# Tuning a minibinder against bacterial S23 ribosomal protein

Target, S23 ribosomal protein: MLENIHHNIAKGSWFEKDLCEQMGNVGSEVGRAVNWQKKGNAAQQEKALDRAFDLLDLTMSDSRWQKSARLKEICRVRELLADVFYGENQYHDSPAGLEKYFYQFALMARLSK

Starting binder, 81 residues: MSFENLTPEENAEFRKEWLESSLAKGMTPEEKEELISLLEQIEALDSSSSDEEKEKLAKALVALMFKILAGIYEAQAKKKQ

Here is the predicted structure of the unmutated complex.
């Protein structure tokens, strides 16, 4: 079972990206989800979050991150994302705050090119 | 807020707002200073910067961002027992 052409291209190149690029791309989907939430469009918000979780799952499958404490750290990011949007928000952060967290990775990735 | 290119002023305000968020409240003053210094070095990168410098900053950023999350999780774990 394969994703659409755009997703397959991103999946194929995903494991060539460093962690900042991977996390930055997750953050782009989180940013889209935040924008849809502001517009009150729950369906589009959910689609953006699904893509964000799919990308995080790809990152967790990357062998470079599986032989260290790094996998545990990435799992924490995934749990935080779920808690902010779908959970009890036990960390008392906002979707906008989470977007700002991810932005730091995106900034590094952009400026490292 | 999107991940479009921000002006230096917008980046500074964005960073300030984040450092005041609940995700950052568990950071020590030293950790906050370390993050600010690191982000300033990252923002100063340009085409003349070496790949070694870029890789060093990327590794430092990843380490710091995950350390922040570890602190939040430790605090939560203490509350849950």
């Amino acid at each position: 079972m394969l994703e659409n052409i755009h997703h397959n291209i991103a999946k194929g190149s995903w494991f060539e990206k460093d962690l900042c690029e991977q996390m930055g791309n997750v953050g782009s989907e989180v940013g889209r989800a935040v924008n849809w939430q502001k517009k009150g469009n729950a369906a589009q918000q959910e689609k953006a979050l699904d893509r964000a979780f799919d990308l995080l799952d790809l990152t967790m499958s990357d062998s470079r991150w599986q032989k260290s404490a790094r996998l545990k750290e990435i799992c924490r990011v995934r749990e935080l994302l779920a808690d902010v949007f779908y959970g009890e928000n036990q960390y008392h952060d906002s979707p906008a705050g989470l977007e700002k967290y991810f932005y730091q990775f995106a900034l590094m990735a952009r400026l490292s090119k | 807020m999107s991940f479009e290119n921000l002006t230096p002023e917008e980046n500074a305000e964005f960073r300030k707002e984040w450092l005041e968020s609940s995700l950052a409240k568990g950071m020590t003053p030293e950790e906050k200073e370390e993050l600010i210094s690191l982000l300033e070095q990252i923002e100063a990168l340009d085409s003349s910067s070496s790949d070694e410098e870029k890789e060093k900053l990327a590794k430092a950023l990843v380490a710091l961002m995950f350390k922040i999350l570890a602190g939040i999780y430790e605090a939560q774990a203490k509350k849950k027992q």

The site is mostly helical. One target helix presents Lys100, Tyr101, Tyr103, Gln104, Phe105, Met108 and Leu111, and beside it lies a surface that includes Leu19, Arg76, Val77 and Leu80. The binder covers the site with three helices and their adjoining loops.

All structures here are computer models, and the effects on binding are predicted from those models rather than measured. Each mutant is built on, and compared with, the best design so far, which I call the template.

## 1. F14L + A58L

Predicted affinity decreases sharply. In binder helix 1, Phe14 rests against target Lys100 and Tyr103, while leucine reaches only Lys100. In helix 3, Leu58 keeps alanine's contact with target Met108 and adds Cys20, but nearby binder residues lose contacts with target Met108, Leu111 and Ser112. Either the missing ring or crowding at position 58 could be responsible.

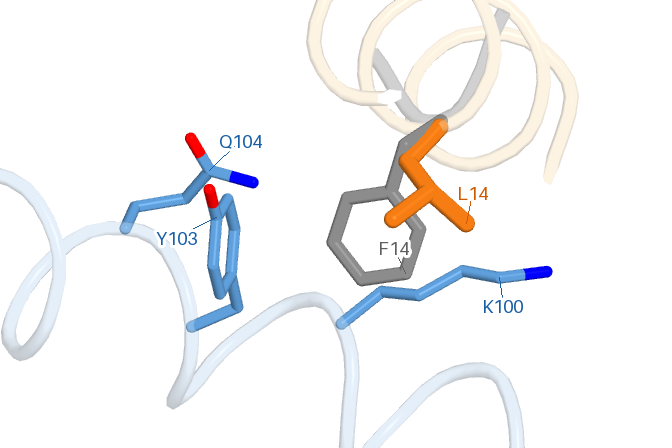
F14L beside target Lys100, Tyr103 and Gln104, with the old side chain gray, the new one orange and target residues blue. Dashes in these pictures mark polar contacts in a single prediction; the discussion ignores those that don't recur across predictions.

## 2. L69Y

This mutation decreases predicted affinity. Leu69, in binder helix 3, sits against target Val77, and tyrosine extends to Leu80 and Tyr101 as well. However, binder Tyr73 loses its hydrogen bond to the target Arg76 backbone, and binder Leu23 leaves target Tyr101. The bulky ring may gain its contacts at its neighbors' expense.

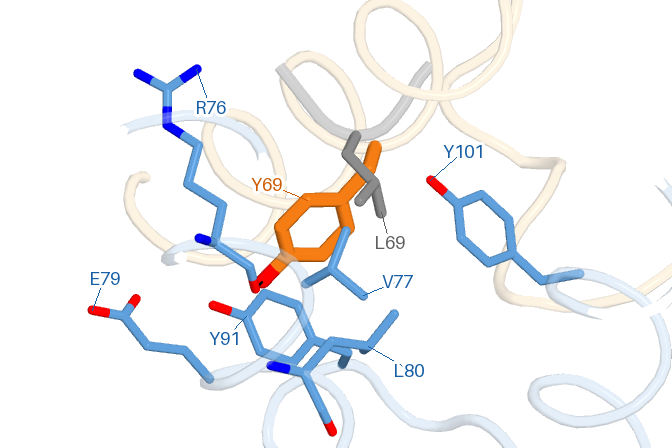
L69Y among target Arg76, Val77, Leu80 and Tyr101.

## 3. L69R

With arginine at the same position, predicted affinity decreases steeply. It forms a salt bridge with target Asp93 and touches Leu80 and Tyr101, but gives up Val77. The ion pair probably cannot repay the cost of bringing a charge into a largely nonpolar spot.

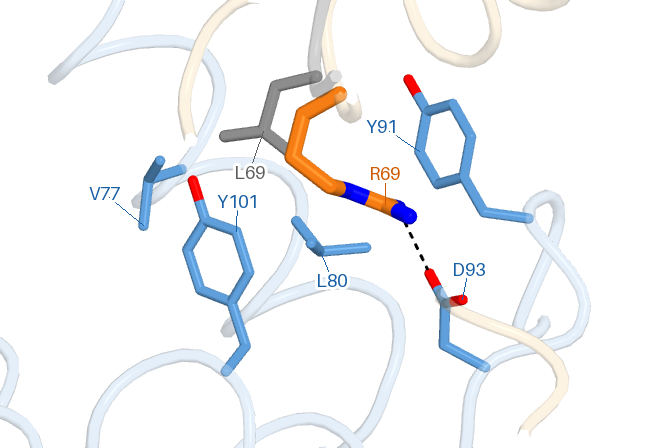
L69R with target Val77, Leu80, Asp93 and Tyr101.

## 4. F66Q

The result is a large decrease in predicted affinity. Phe66, in binder helix 3, lies among target Leu19, Arg70, Glu73 and Val77, spanning two helices. The mutant cannot be placed reliably on the target, so its contacts are unknown. A smaller, polar amide is presumably a poor substitute for that broad hydrophobic ring.

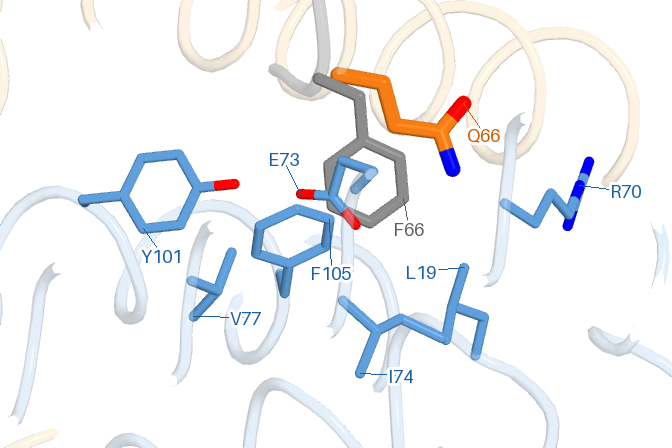
F66Q and target Leu19, Arg70, Glu73 and Val77.

## 5. L23K + E43I

Predicted affinity is essentially unchanged, and the template stays. Binder loop residue Leu23 touches target Leu80, Asp93 and Tyr101; lysine instead lies along Gly97 and forms a salt bridge with Asp93. Position 43, in binder helix 2, only grazes the target as either residue. The new ion pair may offset the lost packing and two lost hydrogen bonds elsewhere, or both positions may matter little.

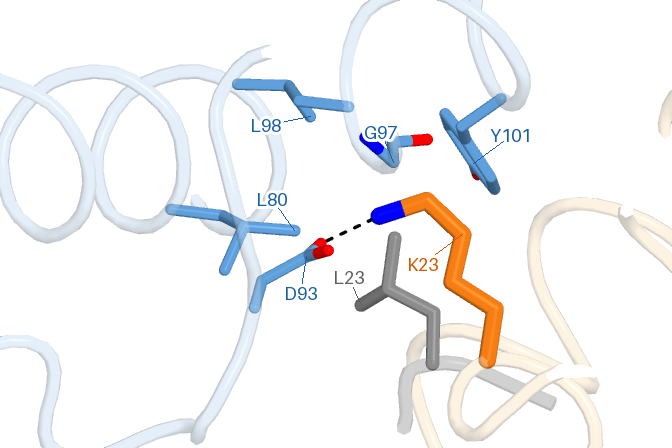
L23K near target Leu80, Asp93, Gly97 and Tyr101.

## 6. L61H

Histidine here decreases predicted affinity. Leu61, in binder helix 3, lies against target Gln104 and Met108. Histidine keeps Met108 and hydrogen-bonds to Gln104, but binder Lys54 and Leu57 lose their hold on target Ser112 and Met108, respectively. Nonpolar packing seems more useful here than an added polar bond.

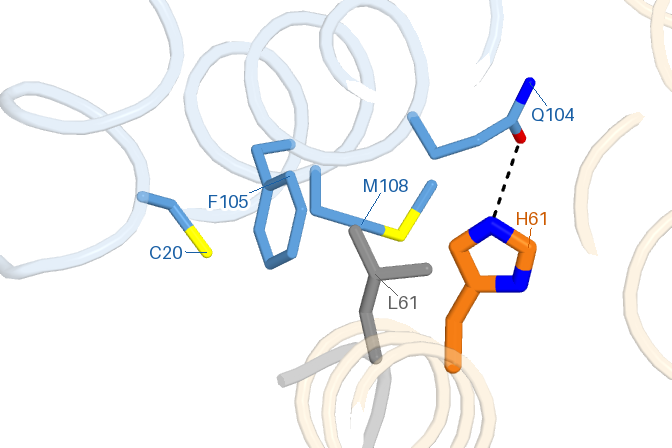
L61H facing target Gln104, Phe105 and Met108.

## 7. L23Q

Predicted affinity holds about level, so the template is kept. Glutamine gives up leucine's packing and only brushes target Asp93, Gly97 and Leu98. Together with mutant 5, this suggests that the binder's loop does not need a hydrophobic residue at position 23.

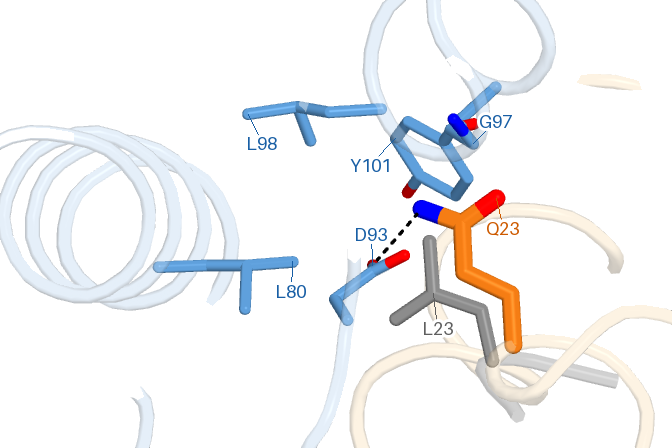
L23Q beside target Asp93, Gly97 and Leu98.

## 8. L39N + L69I

Predicted affinity increases, and this pair becomes the template. In binder helix 2, Leu39 simply rests against target Gln104, whereas asparagine hydrogen-bonds to it, a natural pairing of two amides. In helix 3, Ile69 keeps target Val77 and adds Arg76 and Tyr101, changing shape without adding bulk or charge.

The gain comes even though binder Asn11 and Tyr73 lose hydrogen bonds to target Tyr103 and Glu79, respectively. Neither mutation is tested alone, so the credit belongs to the pair.

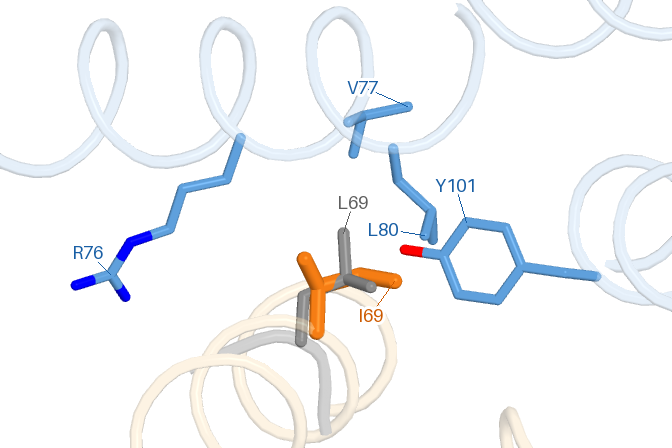
L69I among target Arg76, Val77, Leu80 and Tyr101.

## 9. M27I

Against the new template, predicted affinity decreases. This binder loop position makes no lasting target contact as methionine or isoleucine. Elsewhere, binder Phe3 loses target Ser28, Glu99 and Phe102 while other contacts return, but the contacts offer no direct explanation.

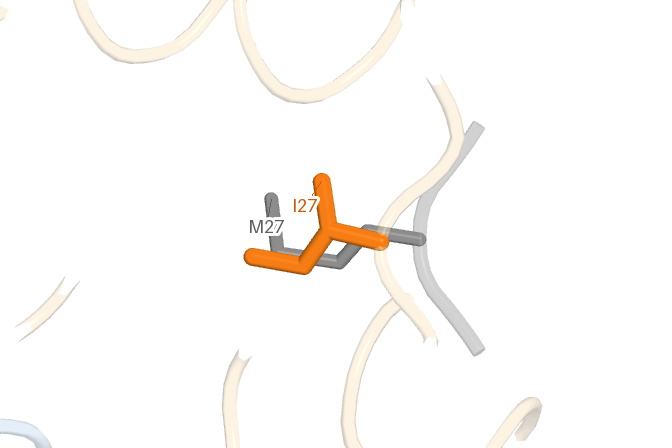
M27I, with no target residue close enough to draw.

## 10. L57A + I72M

There is no appreciable change in predicted affinity, and neither mutation is carried forward. Both sit in binder helix 3. Alanine at 57 nearly loses leucine's contact with target Met108, while methionine at 72 keeps target Tyr91 and adds Leu80. A small loss and a small gain may cancel.

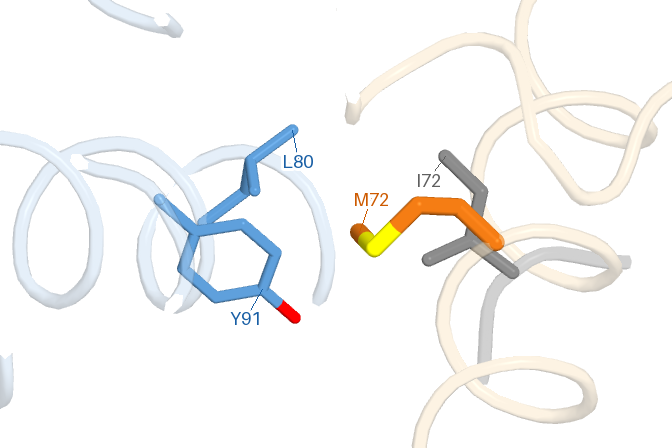
I72M next to target Leu80 and Tyr91.

## 11. M65R

Predicted affinity decreases greatly. Met65, in binder helix 3, nestles against target Tyr101, Gln104 and Phe105, and its backbone hydrogen-bonds to Tyr101. Modelling gives no trustworthy bound arrangement for the arginine mutant. A likely reason is that its longer, charged side chain fits poorly in this largely aromatic patch.

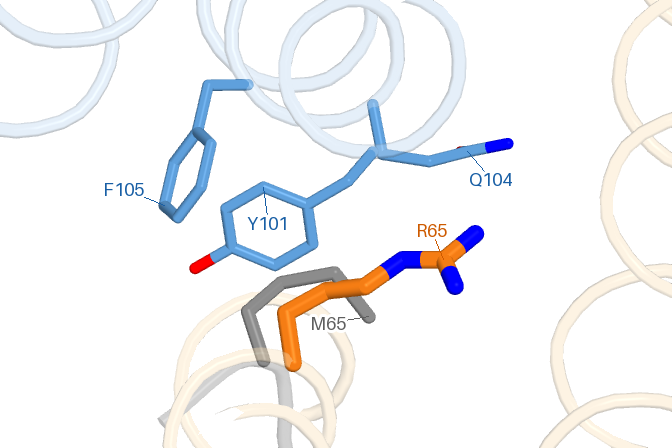
M65R with target Tyr101, Gln104 and Phe105.

## 12. M65F

Phenylalanine also brings a large decrease in predicted affinity. It retains methionine's target partners and the backbone hydrogen bond, so the local contacts do not explain the drop. Farther off, binder Trp18 loses target Gln104, and binder Tyr73 loses its bond to the target Leu80 backbone. I infer that hydrophobicity alone is insufficient and that methionine's slim, flexible shape matters too.

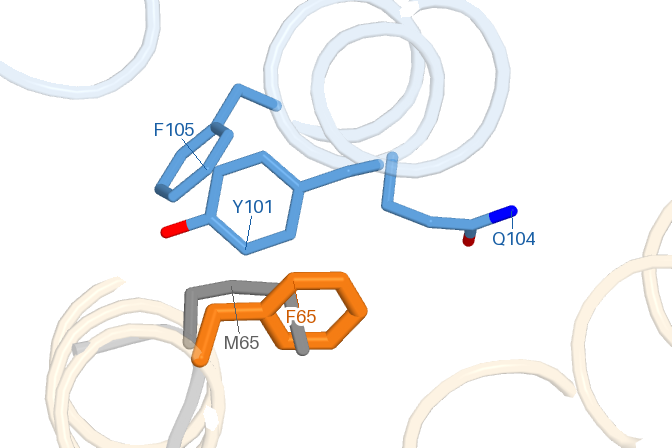
M65F beside target Tyr101, Gln104 and Phe105.

## 13. F66V + Y73E

Together these decrease predicted affinity sharply. Both remove rings from binder helix 3. In the template, Phe66 contacts target Leu19, Met23, Arg70, Glu73 and Val77, while binder Tyr73 lies against target Arg76 and Glu79 and bonds to the target backbone.

The mutant's placement is too uncertain to read contacts from. Valine is probably too short to fill the space, and glutamate could be repelled by target Glu79, but their effects cannot be separated.

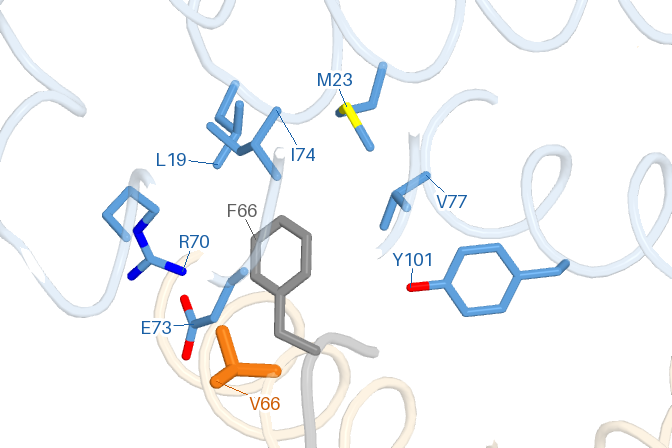
F66V, laid onto the template's pose, with target Leu19, Met23, Arg70, Glu73 and Val77.

## 14. W18F

This single mutation increases predicted affinity and joins the template. Trp18, in binder helix 1, touches target Lys100, Tyr101 and Gln104, and phenylalanine keeps the first two. Binder Asn11 regains its hydrogen bond to target Tyr103, and binder Tyr73 exchanges a bond to the target Arg76 backbone for one to Asp83. The smaller ring may let the surrounding interface settle better, even though it touches less itself.

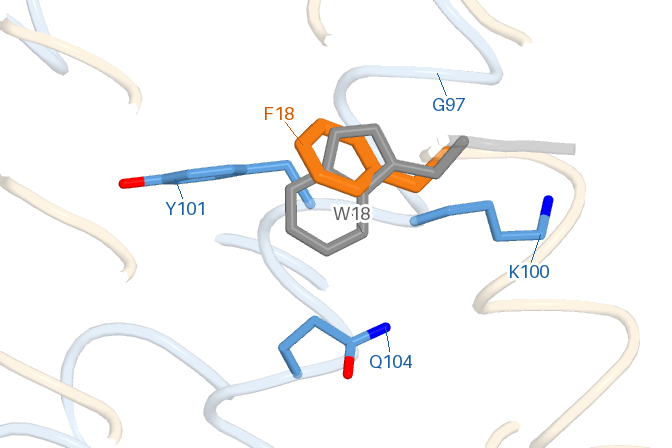
W18F near target Gly97, Lys100, Tyr101 and Gln104.

## 15. N39D + L61E

A steep decrease in predicted affinity follows. Asp39, in binder helix 2, keeps the hydrogen bond to target Gln104 and forms a salt bridge with Lys100, but binder Glu17 loses its own bridge to that lysine. Glu61, in helix 3, bonds to target Gln104 and abandons Met108.

One salt bridge thus merely replaces another, while a charge takes the place of hydrophobic packing. Mutant 6 makes position 61 a suspect, though Asp39 may contribute.

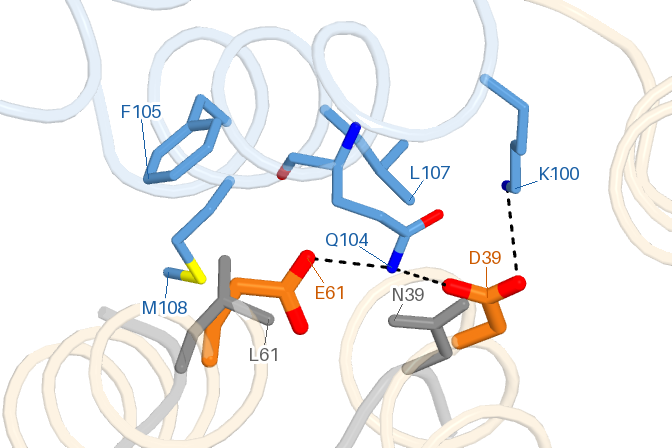
L61E + N39D around target Lys100, Gln104 and Met108.

## 16. F18M + V62A

Predicted affinity decreases with this pair. Met18, in binder helix 1, still touches target Lys100 and Tyr101, and position 62 in helix 3 is only marginally in contact before and after. Binder Tyr73 loses its bonds to target Leu80 and Asp83 while regaining the one to Arg76. A flat ring at 18 may support the interface better than a flexible chain, but the trimmed valine could also matter.

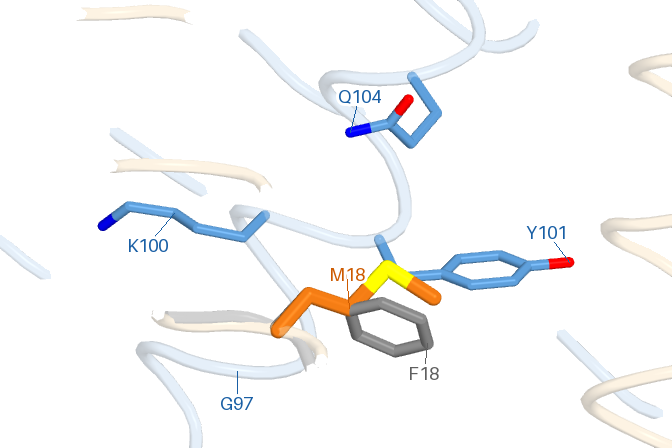
F18M alongside target Lys100 and Tyr101.

## 17. L6Y + F18W

Here predicted affinity decreases by a wide margin. Tyr6, in the binder's first loop, contacts target Tyr103 just as leucine does. Binder Trp18 recovers target Gln104, but binder Leu35 loses that residue and binder Tyr73 loses target Leu80. Reversing mutant 14 probably explains part of the drop, and the bulkier residue at 6 may add to it.

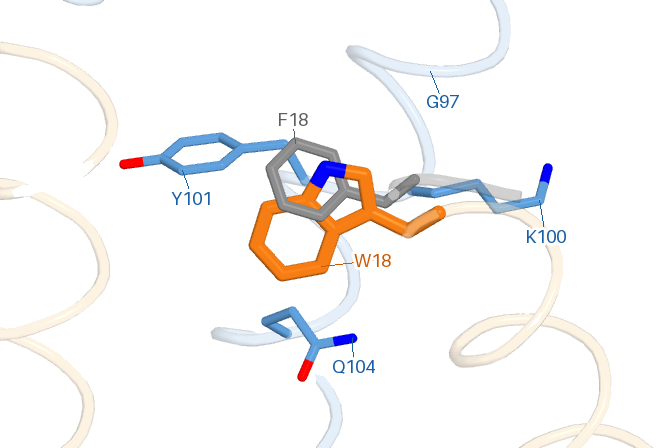
F18W with target Lys100, Tyr101 and Gln104.

## 18. N11R + F18H

These two mutations decrease predicted affinity. Both are in binder helix 1. Arg11 still touches target Tyr103 but lacks asparagine's hydrogen bond to it. His18 keeps target Lys100 and Tyr101 with a more polar ring, and binder Tyr73 loses its bond to target Asp83. Either mutation could account for the result.

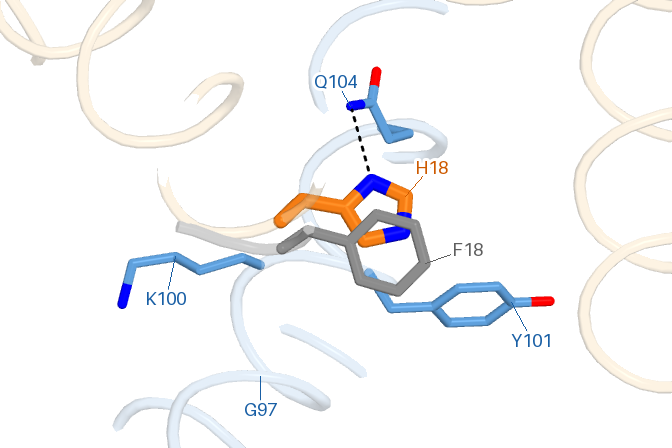
F18H beside target Lys100 and Tyr101.

## The final design and what the target wants

The best design is mutant 14, carrying W18F + L39N + L69I. Its predicted affinity is far higher than the starting binder's, and its interface is modelled with confidence.

Final binder: MSFENLTPEENAEFRKEFLESSLAKGMTPEEKEELISLNEQIEALDSSSSDEEKEKLAKALVALMFKIIAGIYEAQAKKKQ

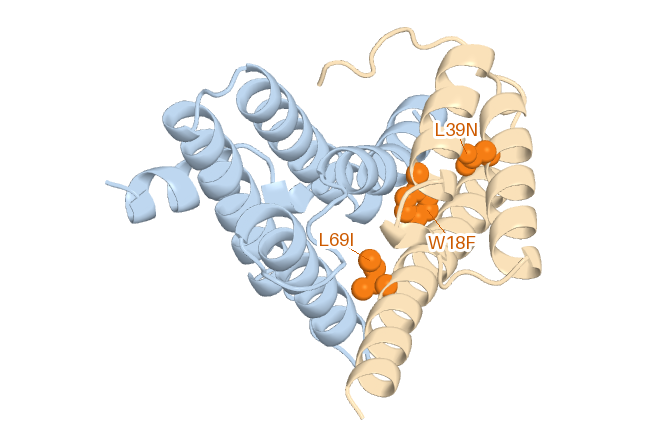
The final complex, with the target pale blue, the binder pale orange and the side chains that differ from the start as orange spheres.

The predictions favor a closely fitted hydrophobic face on binder helix 3: Leu61 against target Met108, flexible Met65 against target Tyr101 and Phe105, and aromatic Phe66 between target Leu19 and Val77. Binder position 69 does best with a compact aliphatic side chain. Binder Tyr73 adds hydrogen bonds to target Asp83 and the Leu80 backbone, although it is never tested alone.

On the binder's other helices, the predictions prefer phenylalanine to tryptophan at 18, against target Lys100 and Tyr101. The best model also keeps binder Phe14 and Asn11 on target Tyr103 and binder Glu17 paired with target Lys100. Binder Asn39, favored in combination with Ile69, gives target Gln104 a neutral hydrogen-bonding partner. Binder loop position 23 tolerates polar residues.

The predictions argue against polar or charged replacements at binder positions 61, 65, 66 and 69, and against rings at 65 or 69. They also caution against chasing an extra salt bridge or hydrogen bond when it costs existing packing.